Shaping an antibody to fit a Mucilaginibacter protein

The target is a DUF2489 domain-containing protein from Mucilaginibacter, or possibly one domain of it. The site is mostly helical and rich in charged side chains.

Target sequence: MGKLAGKQFNLNYMTLNQHAEFKRNNLIKKLVSNSRAIISNQIALPLGVKKMNMIISWIAHIEPIGNINLTVFKEYMSETGNLPLGSERLHYNPEFLKLQDEQLDRITIRFKAEVIDKCFEIIKNYADPISG

Starting antibody Fv: VH: DVQLQESGPSLVKPSQTLSLTCSVTGDDLNSFGVSWIRKFPGNRLEYMGYVSSSGITYYNPSLKSRISITRDTSKNQYYLDLNSVTTEDTATYYCANRSMKYWGQGTLVTVSA VL: DIVLTQSPATLSVTPGNSVSLSCRASQSVVNDVHWYQQKSHESPRLLIKYATNLQSGIPSRFRGRGRGTRFRLSINSVETEDFGMYFCQQTFTQLFTFGGGTKLEIK

Predicted starting complex, target first:
């Protein structure tokens, strides 16, 4: 009775924990990949930061990253959250959209150095499969 | 849900260094960039500068020779040092997050002989 | 430095009436103007970002408008809790500057 119950409990716990760890590790790989894309200009910084925040949120649902300060990505989104970045841009007239893009550019200039530095820090801490 | 709180002496003598601490707490325990703002008697507000979460700083040029803004990420604390103060530095000092949505309660610092 | 001039310095109003507060910049700041309210013994409270964007938790009776060098904060049907100081701020340049404030007081 106890041996079967202990075995079943341990197996269920280990299986759920193993799936959570696997999922989290894959999300960390996405975090590193997105960091590289931002640094290399493969994604525009506003869209890259939006994606960064989504990945960070998904990781946090399992277990937050606690060894790196990631708040710059949230700070950038709070400054740019009212600006169109994706398909919603089709709903604005071009002149108004130009003004919004200029505002976005001014905000991006203020944050770019810290965003890039944080992307490098993420890569440094998590690009190694053993550390990740 | 972020809270900021200023602390430090309420009285400083001329020519000394004014040193204040901003303590950050809240649901997001990650430290973030902090700005310092002061309000003079007569309701004039002055932006003093900031330090980012990664340690990048900006200082108001009028204060650049006297100001230092630093951080201790392990304590979620940010520090303002203002050297060689005069009575003109008497003000209420605030810390705020980088977007200036969250502010501390402010601390009055009087510079007097 | 970009100078922000707020007018009037003091505005007296009977609750229920509407008011408009002015902020003028010494050069164009496009729409990089923000509005704060500060009541006695309180910290500044962010009302409006980027000239027109009402912040979460701020009553819809507050409205911002303007672009370039001229900005206004409107309060429709002023309530007793609205009395206090109002400041504009620009962030167009890295050196943020504030206006001198408008005191909104009961008439």
């Amino acid at each position: 009775m106890g041996k079967l119950a202990g075995k079943q409990f341990n197996l269920n716990y280990m299986t759920l924990n193993q799936h959570a760890e696997f999922k989290r590790n894959n999300l960390i790989k996405k975090l590193v990949s997105n960091s590289r894309a931002i640094i290399s200009n493969q994604i525009a910084l506003p869209l890259g930061v939006k994606k960064m925040n989504m990945i960070i949120s998904w990781i946090a649902h399992i277990e937050p990253i606690g060894n790196i300060n990631l708040t710059v990505f949230k700070e950038y989104m709070s400054e740019t959250g009212n600006l169109p970045l994706g398909s919603e841009r089709l709903h604005y007239n071009p002149e108004f959209l130009k003004l919004q893009d200029e505002q976005l550019d001014r905000i991006t200039i203020r944050f770019k150095a810290e965003v890039i530095d944080k992307c490098f820090e993420i890569i440094k801490n998590y690009a190694d499969p053993i550390s990740g | 849900d972020v809270q900021l709180q200023e602390s430090g002496p309420s009285l400083v003598k001329p020519s000394q260094t004014l040193s204040l601490t901003c303590s950050v707490t809240g649901d997001d325990l990650n430290s973030f960039g902090v700005s310092w703002i002061r309000k003079f008697p007569g309701n004039r507000l002055e932006y003093m500068g900031y330090v980012s979460s990664s340690g990048i700083t900006y200082y108001n040029p009028s204060l650049k020779s006297r100001i230092s803004i630093t951080r201790d990420t392990s304590k979620n604390q940010y520090y303002l040092d203002l050297n060689s103060v005069t009575t003109e530095d008497t003000a209420t000092y605030y810390c705020a997050n980088r977007s200036m949505k969250y502010w501390g309660q402010g601390t009055l610092v009087t510079v007097s002989a | 430095d970009i100078v922000l001039t707020q007018s009037p310095a003091t505005l007296s109003v009977t609750p229920g009436n509407s008011v408009s507060l002015s902020c003028r910049a010494s050069q164009s700041v496009v729409n990089d103007v923000h509005w704060y309210q500060q009541k006695s013994h309180e910290s500044p409270r962010l009302l409006i970002k980027y000239a027109t964007n009402l912040q979460s938790g701020i009553p819809s009776r507050f409205r911002g408008r303007g672009r370039g060098t001229r900005f206004r904060l409107s309060i429709n049907s002023v309530e007793t809790e609205d009395f206090g100081m109002y400041f504009c701020q620009q962030t167009f340049t890295q050196l943020f500057t504030f206006g001198g404030g408008t005191k909104l007081e009961i008439k």

Antibody residues are marked heavy or light and numbered sequentially along each chain, while unmarked residues belong to the target. The site includes acidic E75, E79 and E114, basic R106 and R110, and nonpolar I107 and F111. All structures and binding effects here are computed predictions, not measurements.

Does heavy G33S disrupt association with the target? The glycine hydrogen-bonds to E75 through its backbone. No, association is predicted to improve, and the replacement stays. Serine keeps that bond and also reaches E75 with its hydroxyl, which probably explains the gain, even as heavy S53 loses a bond to E114.

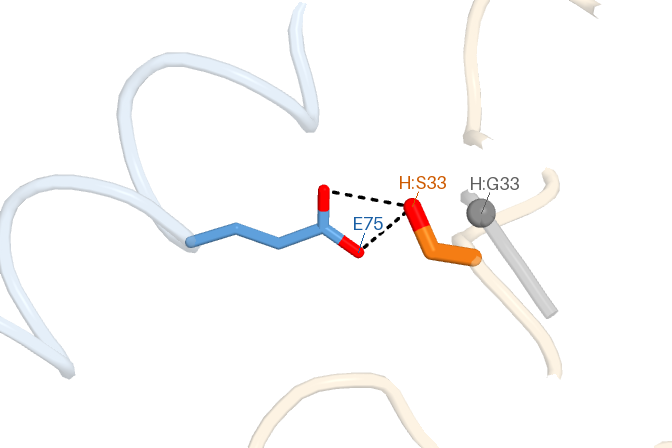
Heavy G33S beside E75, with the old residue gray, the new one orange and the target blue. Each close-up shows one of several predicted models, with close polar atoms joined by dashes; the text follows the consensus of the predictions, so the two can differ.

Can heavy S33F + light N31G out-bind the best design so far? The serine bonds to E75, and the asparagine to Q103 and R106. No, it is predicted to fall far short, and its placement on the target is uncertain. Neither new residue offers side-chain hydrogen bonds, and phenylalanine may crowd E75.

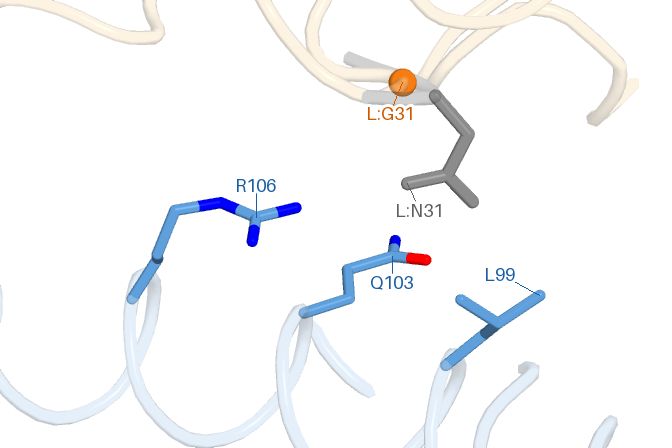
Light N31G with L99, Q103 and R106.

Is heavy N30R + light T91N good or bad for binding? Heavy N30 rests against N69, and the threonine's backbone bonds to R110. Bad, the prediction says. The arginine only grazes N67, I68 and N69, while light N91 keeps the backbone bond. Heavy S33 lets go of E75, which may outweigh gains such as a salt bridge from light D32 to R110.

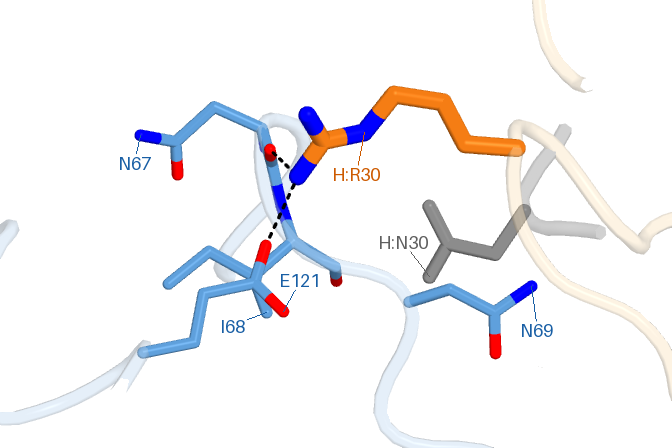
Heavy N30R near N67, I68 and N69, with the old binder overlaid on the new pose.

Does heavy F32G + light V30Y weaken association? The phenylalanine brushes T71 and E75, and the valine lies against R106. No, predicted association is much stronger, and both replacements carry forward. Tyrosine also meets R106, and its ring may suit arginine's flat, charged tip. Glycine may let the heavy loop settle, as heavy N30 gains a backbone bond to T71. Light R67 also pairs with E102, though it nears the like-charged R106. Neither replacement can take sole credit.

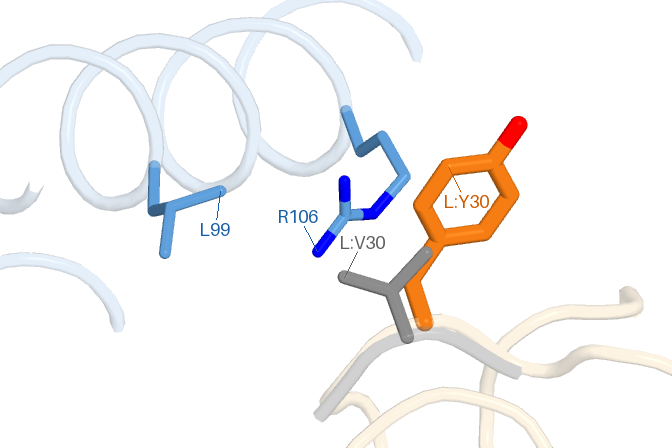
Light V30Y with L99 and R106.

Can heavy S33H + light Y50V beat the best design so far? The serine holds E75, while the tyrosine bonds to E79 and R110 and leans on Q103 and I107. No, predicted binding is far weaker, with no reliable pose. Valine lacks tyrosine's reach and hydroxyl, and histidine may be too bulky beside E75.

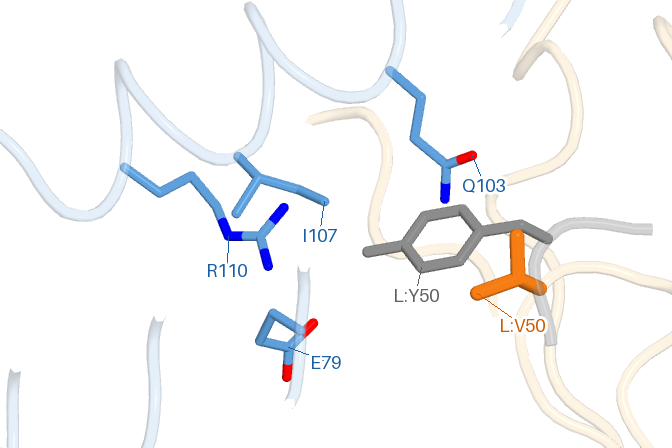
Light Y50V with E79, Q103, I107 and R110.

Good or bad for binding: heavy S99R + light K49F? The serine skims S78 and E79, and the lysine forms a salt bridge with E79. Very bad, as modelled. Arginine still only skims the same residues, and phenylalanine settles against N82. Losing the bridge to E79 is a likely cost, and the one from heavy D28 to K74 goes too.

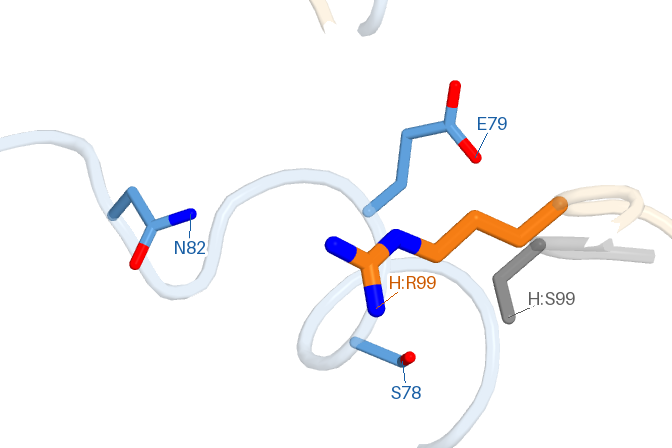
Heavy S99R with S78, E79 and N82.

Does heavy S99A + light T91Y disrupt association? The serine lightly contacts S78 and E79, and the threonine now just grazes R110. Yes, predicted association drops sharply. Alanine hardly reaches E79, and tyrosine bonds to R110 only through its backbone. Heavy D28 and heavy N30 lose their links to K74 and T71, but the contacts do not readily explain so large a drop.

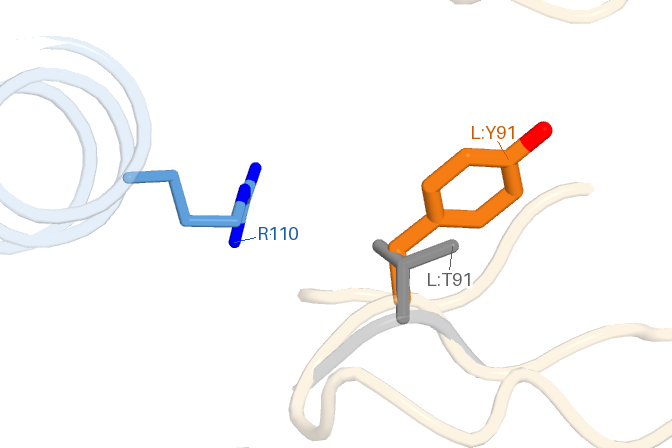
Light T91Y beside R110.

Can heavy G32T + heavy R98I out-bind the best design so far? The glycine has faint contact with T71 and E75, while the arginine forms salt bridges with E75 and E114 and lies against F111. No, it trails far behind in predicted binding and cannot be placed with confidence. Isoleucine cannot pair with acids, a plausible cause, though threonine may also constrain its loop.

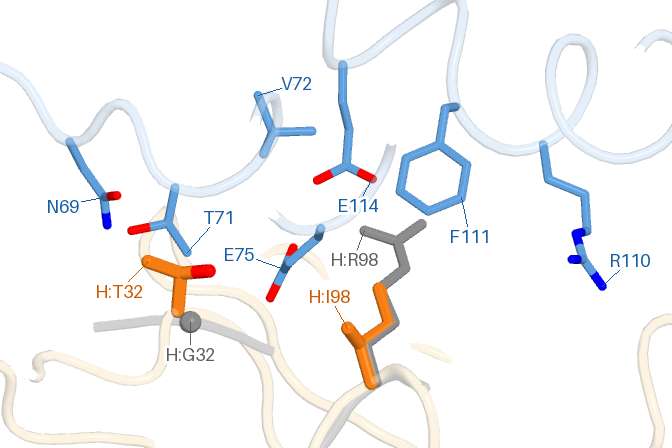
Heavy G32T + heavy R98I overlaid on the earlier pose, near T71, E75, F111 and E114.

Is heavy D27A + heavy S54N good or bad for binding? The aspartate has no lasting target contact, and the serine only brushes E114. Good, by prediction, and both are kept. Alanine stays uninvolved, while the longer asparagine nestles against E114 and bonds to its backbone. Heavy S53 gains contacts with T71 and V72, and light D32 bridges to R110, although heavy D28 loses its bridge to K74. Asparagine's reach may be the reason, but it is not tested alone.

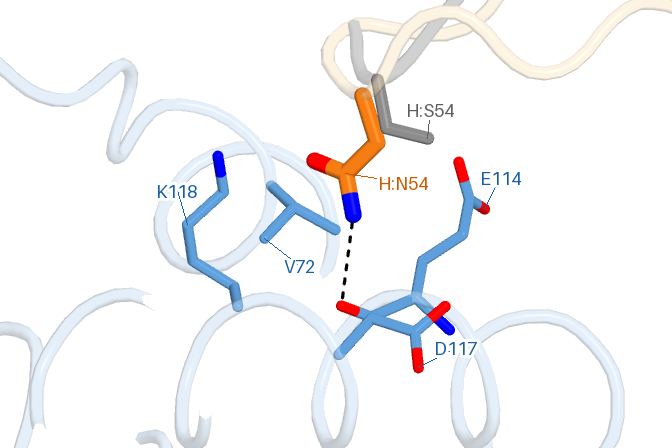
Heavy S54N with V72, E114, D117 and K118.

Does light N31T + light D32Y loosen the antibody's hold? The asparagine bonds to Q103 and R106, and the aspartate pairs with R106 and R110. Yes, the predicted hold is far weaker, and no dependable pose emerges. Removing the negative charge beside these arginines is probably costly, and threonine may not reach asparagine's partners.

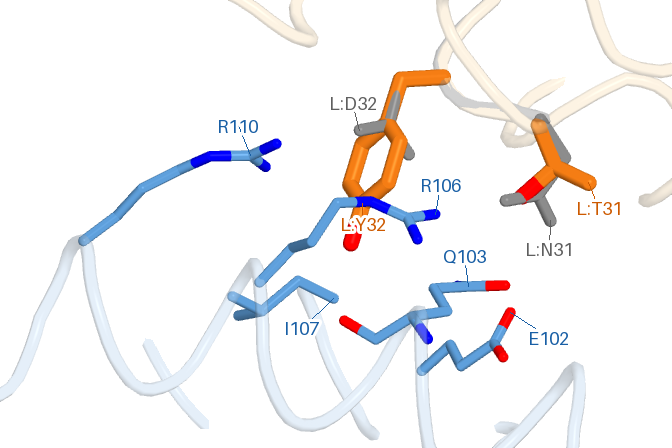
Light N31T + light D32Y overlaid on the earlier pose, near Q103, R106 and R110.

Can heavy S33G + light Y30R bind better than the best design so far? The serine bonds to E75, and the tyrosine rests on R106. No, it is computed to be far worse. Glycine now has no stable target contact, and arginine puts a positive charge against R106. Repulsion likely adds to the loss of a hydroxyl already favored on its own.

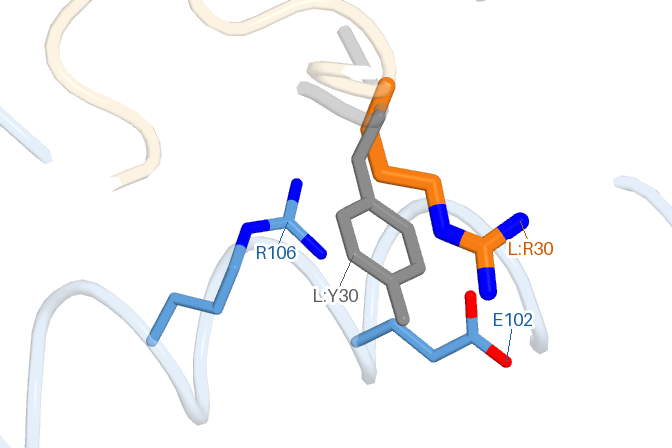
Light Y30R with E102 and R106.

Good or bad for binding: heavy S33R + light Y50R? The serine engages E75, while the tyrosine bonds to E79 and covers Q103 and I107. Very bad, according to the prediction, which leaves the pose unresolved. Arginine complements glutamate in charge, but it may be too long for the serine's space and a poor substitute for the ring.

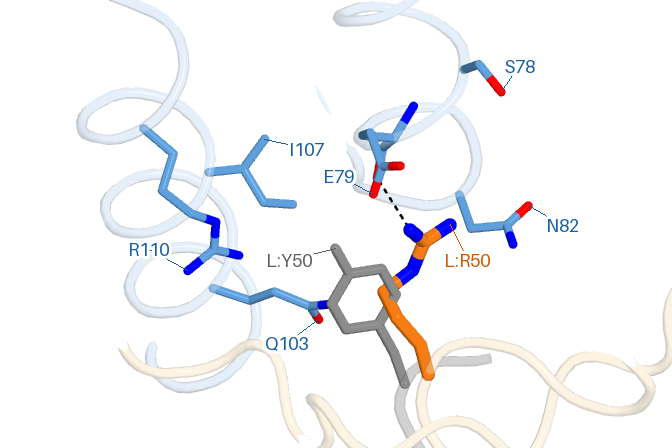
Light Y50R with E79, Q103, I107 and R110.

Does heavy I56S + heavy R98Q disrupt association? The isoleucine only grazes E114, while the arginine links E75 and E114 and touches F111. Yes, severe disruption is predicted, with no trustworthy pose. Glutamine is polar but neutral, so, like the earlier isoleucine at heavy 98, it cannot form the salt bridges that seem to matter here.

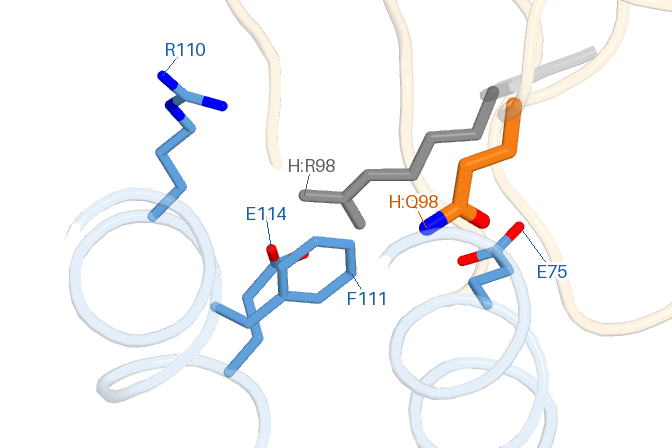
Heavy R98Q overlaid on the earlier pose, with E75, R110, F111 and E114.

Can the heavy D28R + light K49E variant out-bind the best design so far? The aspartate now scarcely meets K74, and the lysine pairs with E79. No, its predicted binding falls short. Arginine finds no steady partner, and glutamate only brushes N82. The loss of the E79 bridge, along with that from light D32 to R110, probably contributes.

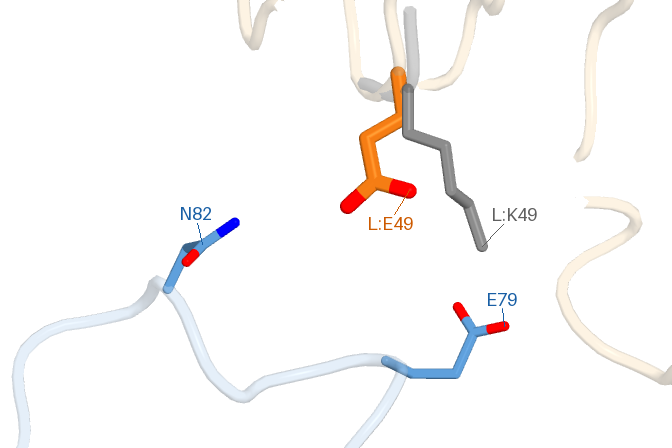
Light K49E with E79 and N82.

The best design overall carries heavy D27A + heavy F32G + heavy G33S + heavy S54N + light V30Y. It is predicted to bind far better than the start, with a confidently modelled interface.

Final sequence: VH: DVQLQESGPSLVKPSQTLSLTCSVTGADLNSGSVSWIRKFPGNRLEYMGYVSSNGITYYNPSLKSRISITRDTSKNQYYLDLNSVTTEDTATYYCANRSMKYWGQGTLVTVSA VL: DIVLTQSPATLSVTPGNSVSLSCRASQSVYNDVHWYQQKSHESPRLLIKYATNLQSGIPSRFRGRGRGTRFRLSINSVETEDFGMYFCQQTFTQLFTFGGGTKLEIK

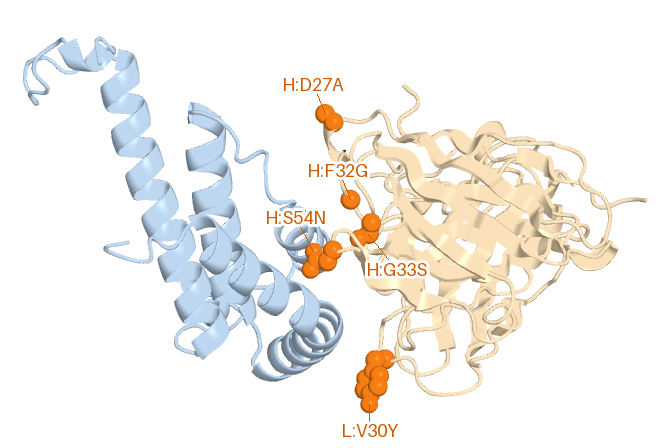
The final complex, with the target pale blue, the binder pale orange and the changed side chains as orange spheres.

The predictions favor a binder that answers the site's charges: arginine at heavy 98 for E75 and E114, lysine at light 49 for E79, and aspartate at light 32 for R106 and R110. Around these they favor compact hydrogen-bonding residues, with serine at heavy 33 for E75, asparagine at heavy 54 for the backbone of E114, and asparagine at light 31 for Q103 and R106. Tyrosines supply broad surfaces, at light 30 against R106 and at light 50 against Q103 and I107.

They disfavor bulk at heavy 33, positive charge at light 30, and giving up those salt bridges or the ring at light 50. Variants altering heavy 99 or light 91 also fare worse, for less obvious reasons. Only heavy G33S is tested alone, so the other preferences are inferred from paired replacements and modelled contacts.